# Edits to a minibinder against a GNAT-family acetyltransferase

The target was a GNAT-family acetyltransferase from Pseudomonadota, possibly one domain of a larger protein.

Target sequence: MLTIRKANGGDVLDTWEIRKASVRVACAEYYPEASLSAWVAGLPTDKWARIVERDFYVAVDDGLVVGTGMLTVANGQVDAIFVRPSHMGRGVGRSMLASLEALARDHGLASMRLDATLNAAPFYRSCGWSGTSISTYRTSSGLELACVPMTKCVGSV

Starting 91-residue minibinder: SDEDDDAEAVAFFLSAFEEMLEALRAEARAKLKKKGGKGEKELEKILADAKKEHGKIIKESASEDSFVMNERIMLHFFGEAAAKVKAVIKK

Computed backbone of the complex, before any changes:
């Protein structure tokens, strides 16, 4: 049975591993194997642990953490939607997004937003998110990375 | 504190990028040796430039951008370096 709950410090390693596994799958055809192995060997930072404890939700299937998600309730920003590769295609991401929508609604938000990577945009559209324009996320240093800005209305009452 | 977190993030990404570049160097040198060893000077320039460019950006980005975004930045610079190295090997 899949449940969504607020993360705690005991989830830190699982959330780190899920993110690293997701990066490895996404990059496997484009990056040298030895370099990906170097990247996935790393341990979580204290900053990652604090963000997880403060802001993350986790999806748990039969006691196994299989997904992550983050909602900044002040502005409706969604981040860090990751699914353990072994559990992809089973509705984990959709269930996480549905839970964050309920959270946003409970906090009185009218909408949520995110900046999707180009390859993730179709997934969000299948979950009812709107956004087809390719734009750029501009880092504080001026580097521009391609993204699809997306929004979803979470309800009117 | 946010300042400690930012310094940790910079150090983390600098170290991770260096390790990824070292793995790329080792693979590239092995392939260049099989082809007579030409291209090592160009390889080292590509790697040095990538380290410099990533380092400049991550030091400015760590305090303003998320951990996930800083990972995307690192992978962007690594991907560019890897493509240039592949081109050197093909020569």
């Amino acid at each position: 049975m899949l449940t969504i709950r607020k993360a705690n410090g005991g989830d830190v390693l699982d959330t780190w591993e899920i993110r690293k596994a997701s990066v490895r799958v996404a990059c496997a055809e484009y990056y040298p194997e030895a370099s990906l192995s170097a990247w996935v060997a790393g341990l979580p930072t204290d900053k990652w642990a604090r963000i997880v404890e403060r802001d993350f939700y986790v999806a748990v299937d039969d006691g196994l953490v299989v997904g992550t998600g983050m909602l900044t309730v002040a502005n409706g920003q969604v981040d860090a939607i990751f699914v353990r590769p072994s559990h992809m295609g089973r509705g984990v991401g959709r269930s996480m997004l549905a839970s964050l929508e309920a959270l946003a609604r409970d906090h009185g938000l009218a909408s949520m937003r995110l900046d999707a990577t180009l390859n993730a945009a179709p997934f969000y559209r299948s979950c009812g998110w709107s956004g087809t324009s390719i734009s750029t996320y501009r880092t504080s240093s001026g580097l521009e990375l391609a993204c699809v800005p997306m929004t979803k209305c979470v309800g009117s009452v | 504190s946010d300042e400690d977190d930012d310094a940790e993030a910079v150090a983390f990404f600098l170290s991770a990028f260096e390790e990824m570049l070292e793995a790329l160097r080792a693979e590239a040198r092995a392939k260049l040796k099989k082809k007579g060893g030409k291209g090592e000077k160009e390889l080292e320039k590509i790697l040095a430039d990538a380290k410099k460019e990533h380092g400049k950006i991550i030091k400015e980005s760590a305090s303003e951008d998320s951990f996930v975004m800083n990972e995307r930045i690192m992978l962007h610079f690594f991907g560019e370096a890897a493509a240039k190295v592949k081109a050197v090997i093909k020569k």

The target's site combined aromatic residues (W16, Y31, W39, W48), charged residues (R19, D46, K47, R50) and a strand-and-loop stretch from Y137 to L145. All structures and binding effects here came from computation rather than experiment. Each variant was compared with the parent sequence, the best design up to that point.

## L24F

The predicted effect of L24F on binding was neutral. In helix 1, leucine had grazed target P32 and S35. Phenylalanine rested against P32 without evident benefit and was not kept.

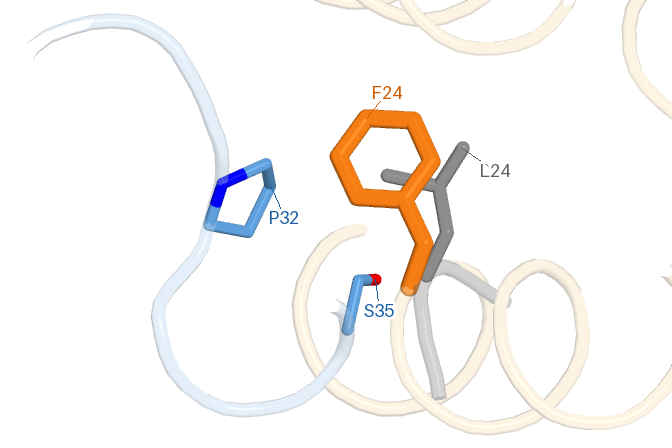
L24F by target P32 and S35, with the old side chain gray, the new one orange and target residues blue. The close-ups each come from a single predicted structure, whose polar contacts are dashed; a bond that most other predictions lack is treated as absent in the text.

## A23S, E71I, H76M

One would expect the A23S, E71I, H76M variant to bind more weakly than the parent sequence. Binder A23 had touched target A34 and S35, and H76 target L143 and L145. Binder E71 had formed a salt bridge with target R19 and a hydrogen bond with W39, both impossible for isoleucine. No reliable pose emerged, and no edit could be singled out.

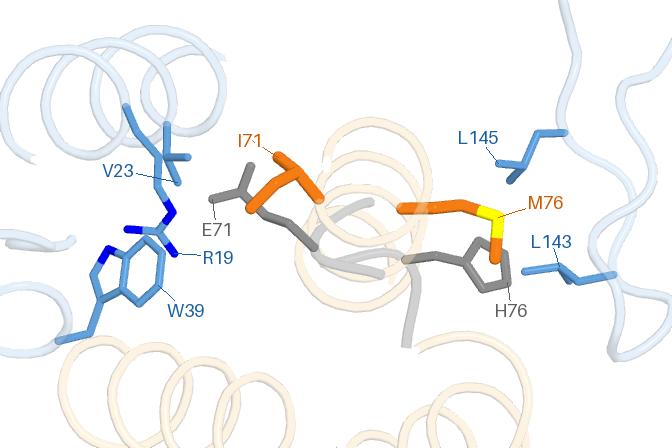
E71I and H76M with target R19, W39, L143 and L145.

## E19N, S61N, L75A

No effect on affinity was expected from E19N, S61N and L75A together. Binder position 19 still skimmed target A38, N61 gained hydrogen bonds to target S140 and the S141 backbone, and A75 met target W39. Binder F12 and A16 lost contact with W39, so gains and losses may have cancelled. The parent sequence stayed.

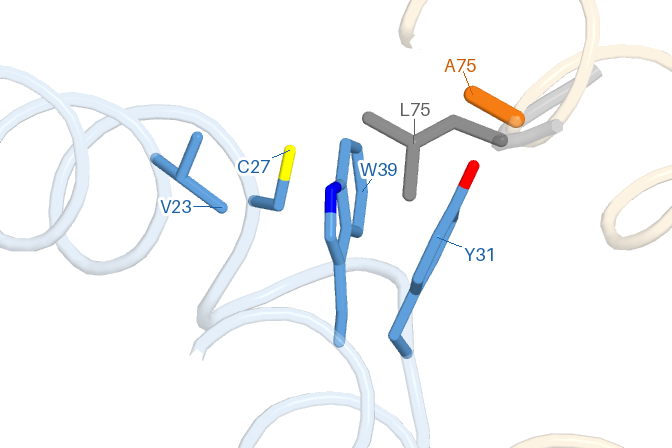
L75A with target Y31 and W39.

## S61Y, F67L, R72W

The S61Y, F67L, R72W variant's affinity was estimated to be lower than the parent sequence's, and its pose was uncertain. Binder S61 had brushed target S140 and S141, F67 had lain against target W16 and W48, and R72 had hydrogen-bonded to the target A146 backbone. Lost aromatic packing or added bulk could have been responsible.

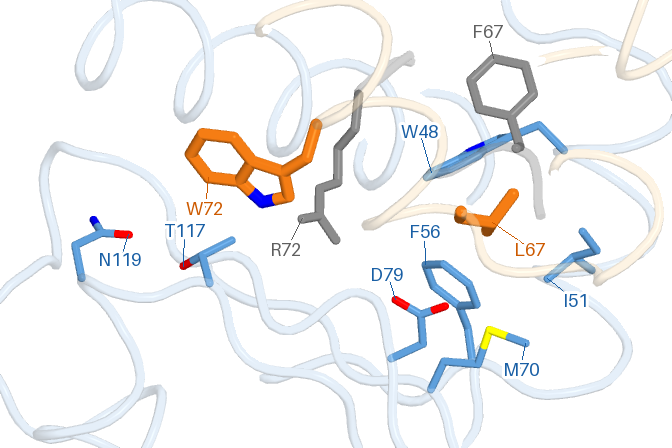
F67L and R72W with target W48, I51, D79 and T117.

## E8D

Versus the parent sequence, E8D was predicted to bind about equally well. The shorter helix 1 side chain lost its packing against target T45 and D46 and its hydrogen bond to the D46 backbone, while its charge stayed near D46. Those contacts apparently mattered little. E8 was retained.

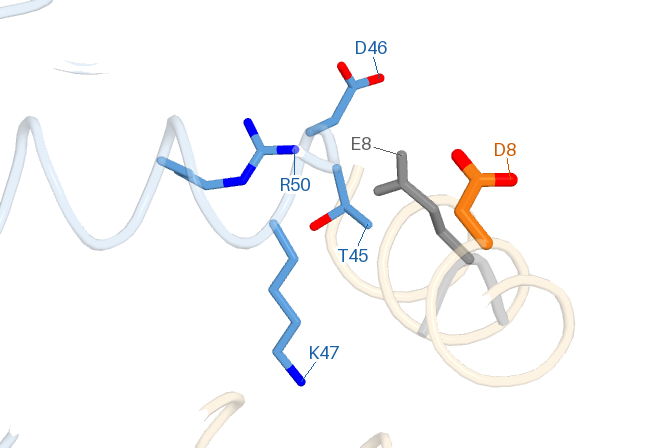
E8D with target T45 and D46.

## E64A

The computed effect of E64A on binding was neutral. Glutamate in helix 2 had leaned on target S140, which alanine hardly reached, suggesting a dispensable contact. The edit was not adopted.

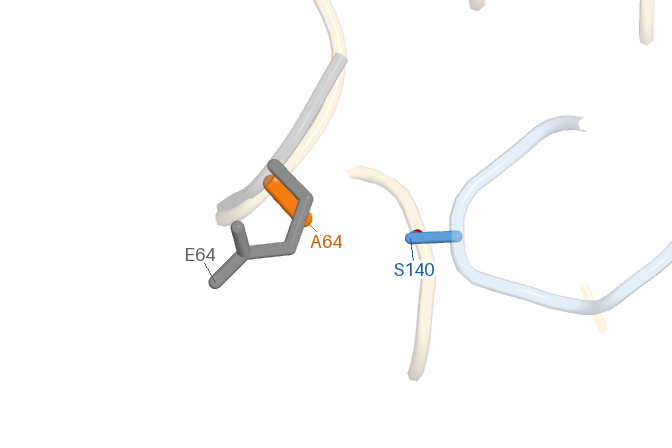
E64A with target S140.

## E71K

One would expect E71K to bind more weakly than the parent sequence. It gave no dependable pose. The helix 3 glutamate had bonded to target R19 and W39, so lysine probably replaced attraction to the arginine with repulsion. Losing the carboxylate would also fit the variant containing E71I.

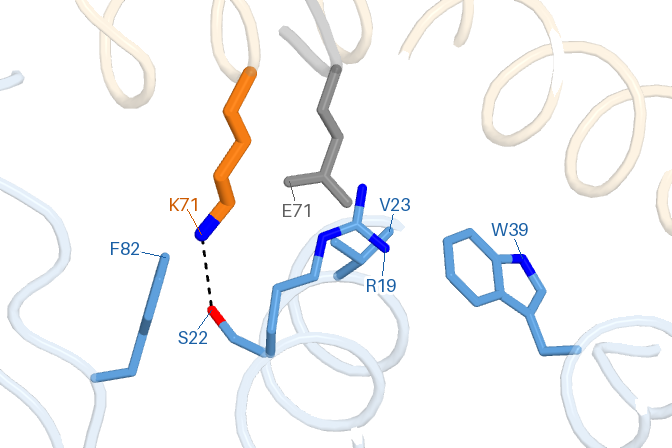
E71K with target R19 and W39.

## L75M, H76E, A82K

The predicted effect of L75M, H76E and A82K on affinity was detrimental. In helix 3, L75 had contacted target Y31, H76 target L143 and L145, and A82, faintly, target P32. Placing a charge beside two leucines may have been costly, but the pose was unresolved and the edits inseparable.

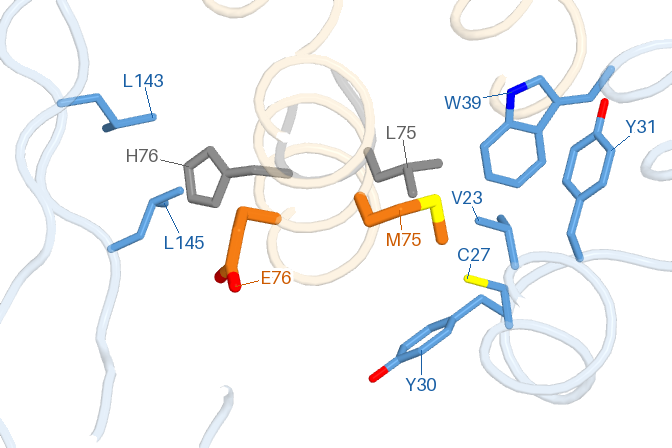
L75M and H76E with target Y31, L143 and L145.

## E8R, D65E, L75A

The E8R, D65E, L75A variant's affinity was estimated to be below the parent sequence's, with no trustworthy pose. Binder E8 had adjoined target D46, and L75 target Y31. D65, in a binder loop, had hydrogen-bonded to target Y137 and the S140 backbone. A longer acid might have upset that geometry, though E8R could also have contributed.

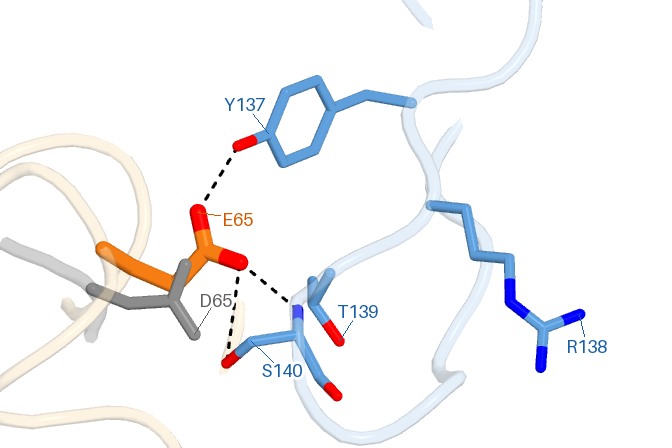
D65E with target Y137, T139 and S140.

## E27H

Versus the parent sequence, E27H was predicted to bind worse, and it could not be placed reliably. The helix 1 glutamate had only grazed target P32, so the contacts did not explain the loss.

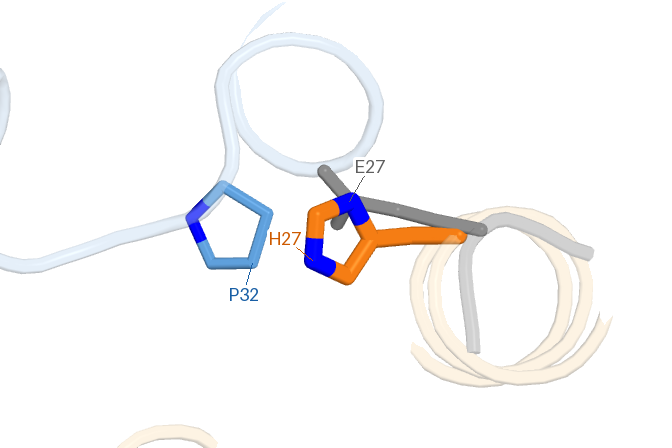
E27H, laid onto the parent sequence's pose, with target P32.

## F78N

The modelled effect of F78N on binding was strongly detrimental. The helix 3 phenylalanine had sat against target Y31, P32 and S35. Aromatic rings pack well with tyrosine and proline, and the small, polar asparagine, which gave no convincing pose, probably could not replace that surface.

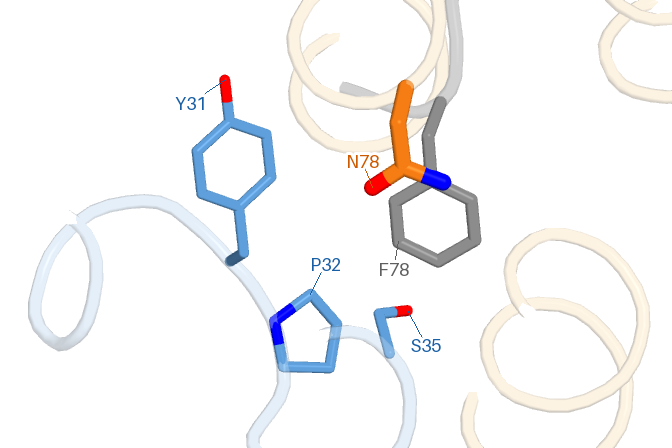
F78N with target Y31, P32 and S35.

## L75A

One would expect L75A alone to bind more tightly than the parent sequence, and it was carried forward. Alanine in helix 3 kept the packing and backbone hydrogen bond to target Y31 and added contact with W39. Binder M20 reached target A38 and R72 reached target T117, while binder F12 and A16 left W39. The smaller side chain may have let the helix settle closer, a benefit that accompanying edits perhaps masked earlier.

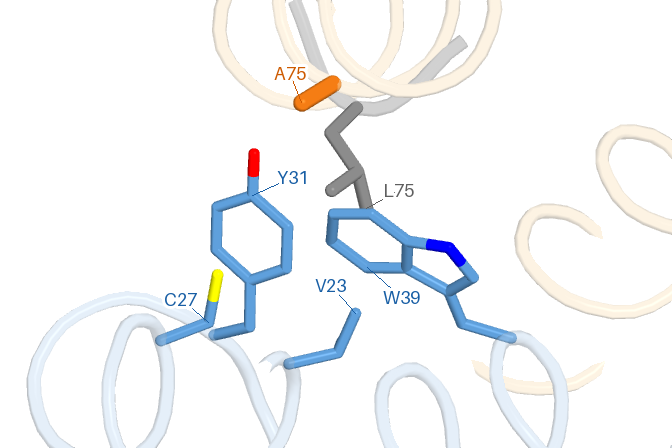
L75A with target V23, C27, Y31 and W39.

## R72W

The predicted effect of R72W on affinity was severely detrimental. Arginine in helix 3 had touched target T117 and hydrogen-bonded to the A146 backbone. Tryptophan spread over target D115, A116, T117, L145 and C147, but that bond vanished, as did the one from binder E71 to target W39. Broader packing apparently could not make up for them.

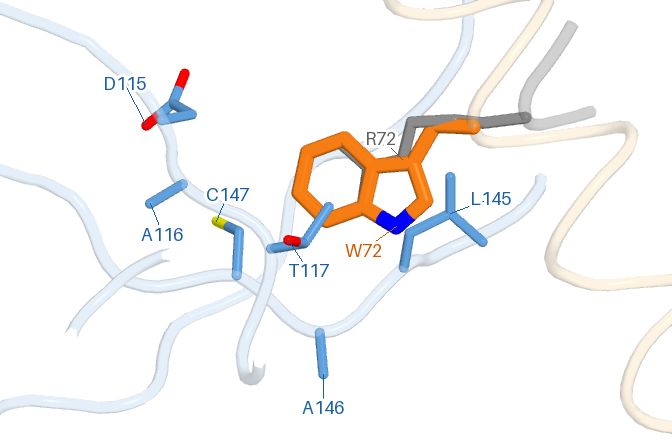
R72W with target D115, T117, L145 and A146.

## A23W, L24T, I57T

The A23W, L24T, I57T variant's affinity was estimated to be far lower than the parent sequence's. Binder A23 had fitted against target A34 and S35, L24 had skimmed target P32 and S35, and I57 had touched target S141. Tryptophan may have crowded the target helix, or the threonines weakened hydrophobic packing, but no credible pose showed which.

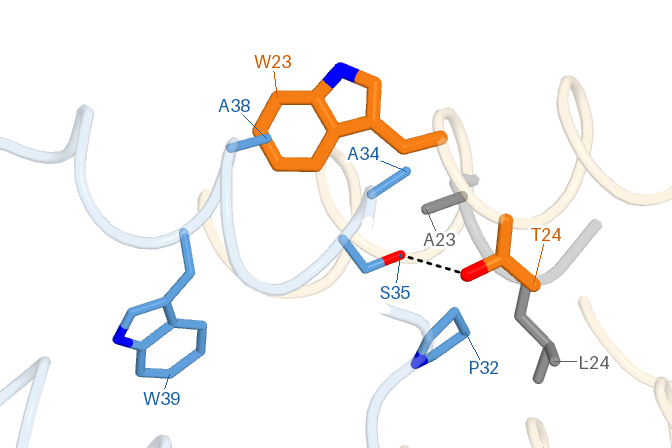
A23W and L24T with target P32, A34 and S35.

## N70L

Versus the parent sequence, N70L was predicted to bind far better, and it was carried forward. Asparagine in helix 3 had made no lasting target contact, whereas leucine lay against target K47, plausibly along its hydrocarbon stem. Salt bridges also formed from binder D2 to target R50 and from binder D6 to target K47, suggesting better seating across this basic patch.

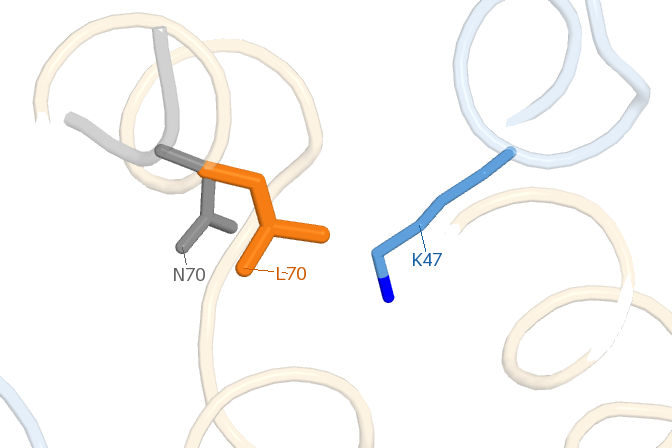
N70L with target K47.

## D2E, D5K, E19Q

The computed effect of D2E, D5K and E19Q on binding was favorable, and all three helix 1 edits were kept. E2 preserved the salt bridge to target R50, and Q19 still hardly reached target A38. K5 gave up its predecessor's bridge to R50, but removed a negative charge beside target D46 and added packing against K47. Less repulsion may have helped, although no edit was tested alone.

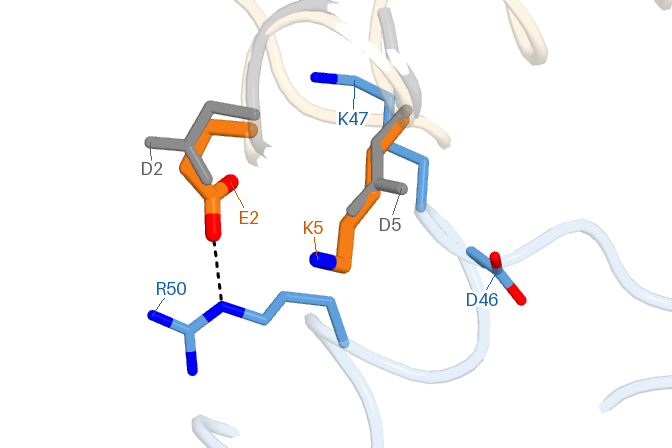
D5K and D2E with target D46, K47 and R50.

## E27I, D65E, A75L

One would expect the E27I, D65E, A75L variant to bind far more weakly than the parent sequence. The pose shifted. Binder I27 left target P32 for Y31, E33 and A34, binder E65 bonded to target Y137 but lost the backbone bond to K47, and binder L75 met target A26 instead of W39. Undoing L75A probably contributed, though its share was unknown.

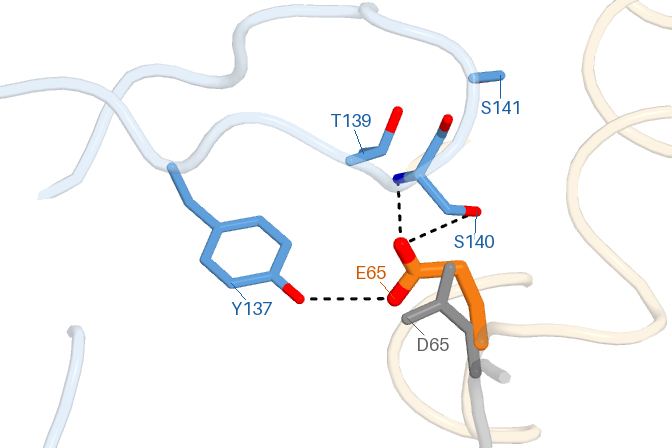
D65E with target Y137, T139, S140 and S141.

## D6Q, A16D, S61H

The predicted effect of D6Q, A16D and S61H on affinity was detrimental. Binder Q6 lost the salt bridge to target K47, D16 formed bridges to target R19 and K20, and H61 exchanged a hydrogen bond to target S141 for packing against Y137 and T139. These new contacts belonged to a different, apparently less favorable pose.

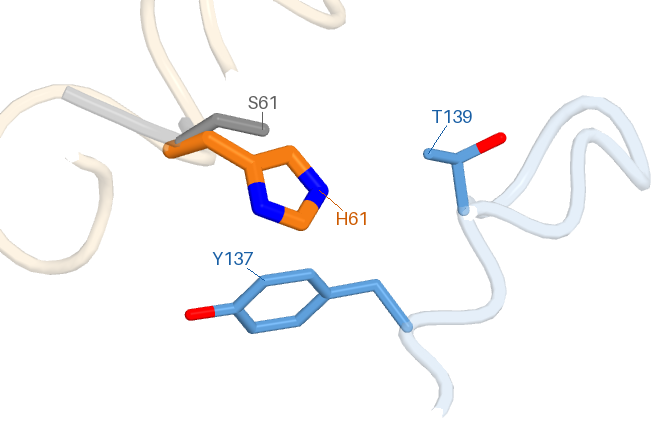
S61H with target Y137 and T139, the old binder laid onto the new pose.

## Final design: D2E, D5K, E19Q, N70L, L75A

The best design overall carried these five edits and was predicted to bind far better than the start, with a confidently modelled interface.

Final sequence: SEEDKDAEAVAFFLSAFEQMLEALRAEARAKLKKKGGKGEKELEKILADAKKEHGKIIKESASEDSFVMLERIMAHFFGEAAAKVKAVIKK

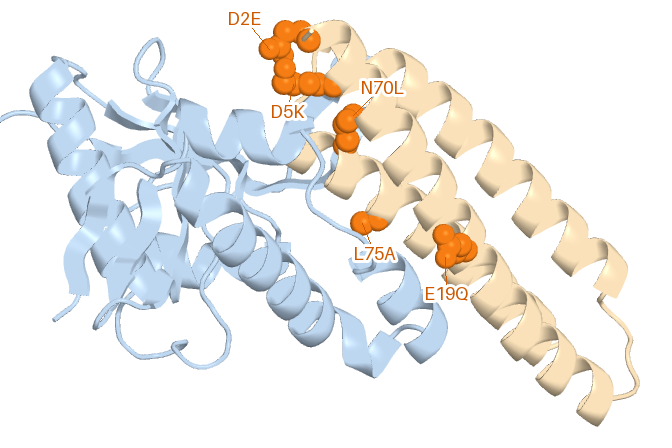
The final complex, with the target pale blue, the binder pale orange and side chains that differ from the start as orange spheres.

## What the predictions favored

Binder helix 3 carried the core of the interface. Single edits favored leucine at 70 against target K47, an acid at 71 facing target R19 and W39, a small alanine at 75 against W39, and an aromatic ring at 78 beside target Y31. At 72 they favored arginine, which in the final model paired with target D79.

Combined edits gave weaker support for keeping binder A23 small, D65 short beside target S140, F67 aromatic against target W16 and W48, and H76 beside target L143 and L145. They also favored acids at binder 2 and 6 facing target R50 and K47, with lysine at 5 near target D46. Binder positions 8 and 64 tolerated shorter side chains.

The predictions argued against a positive charge at binder 71, tryptophan at 72, leucine's bulk at 75, a small polar residue at 78 and, for unclear reasons, histidine at 27.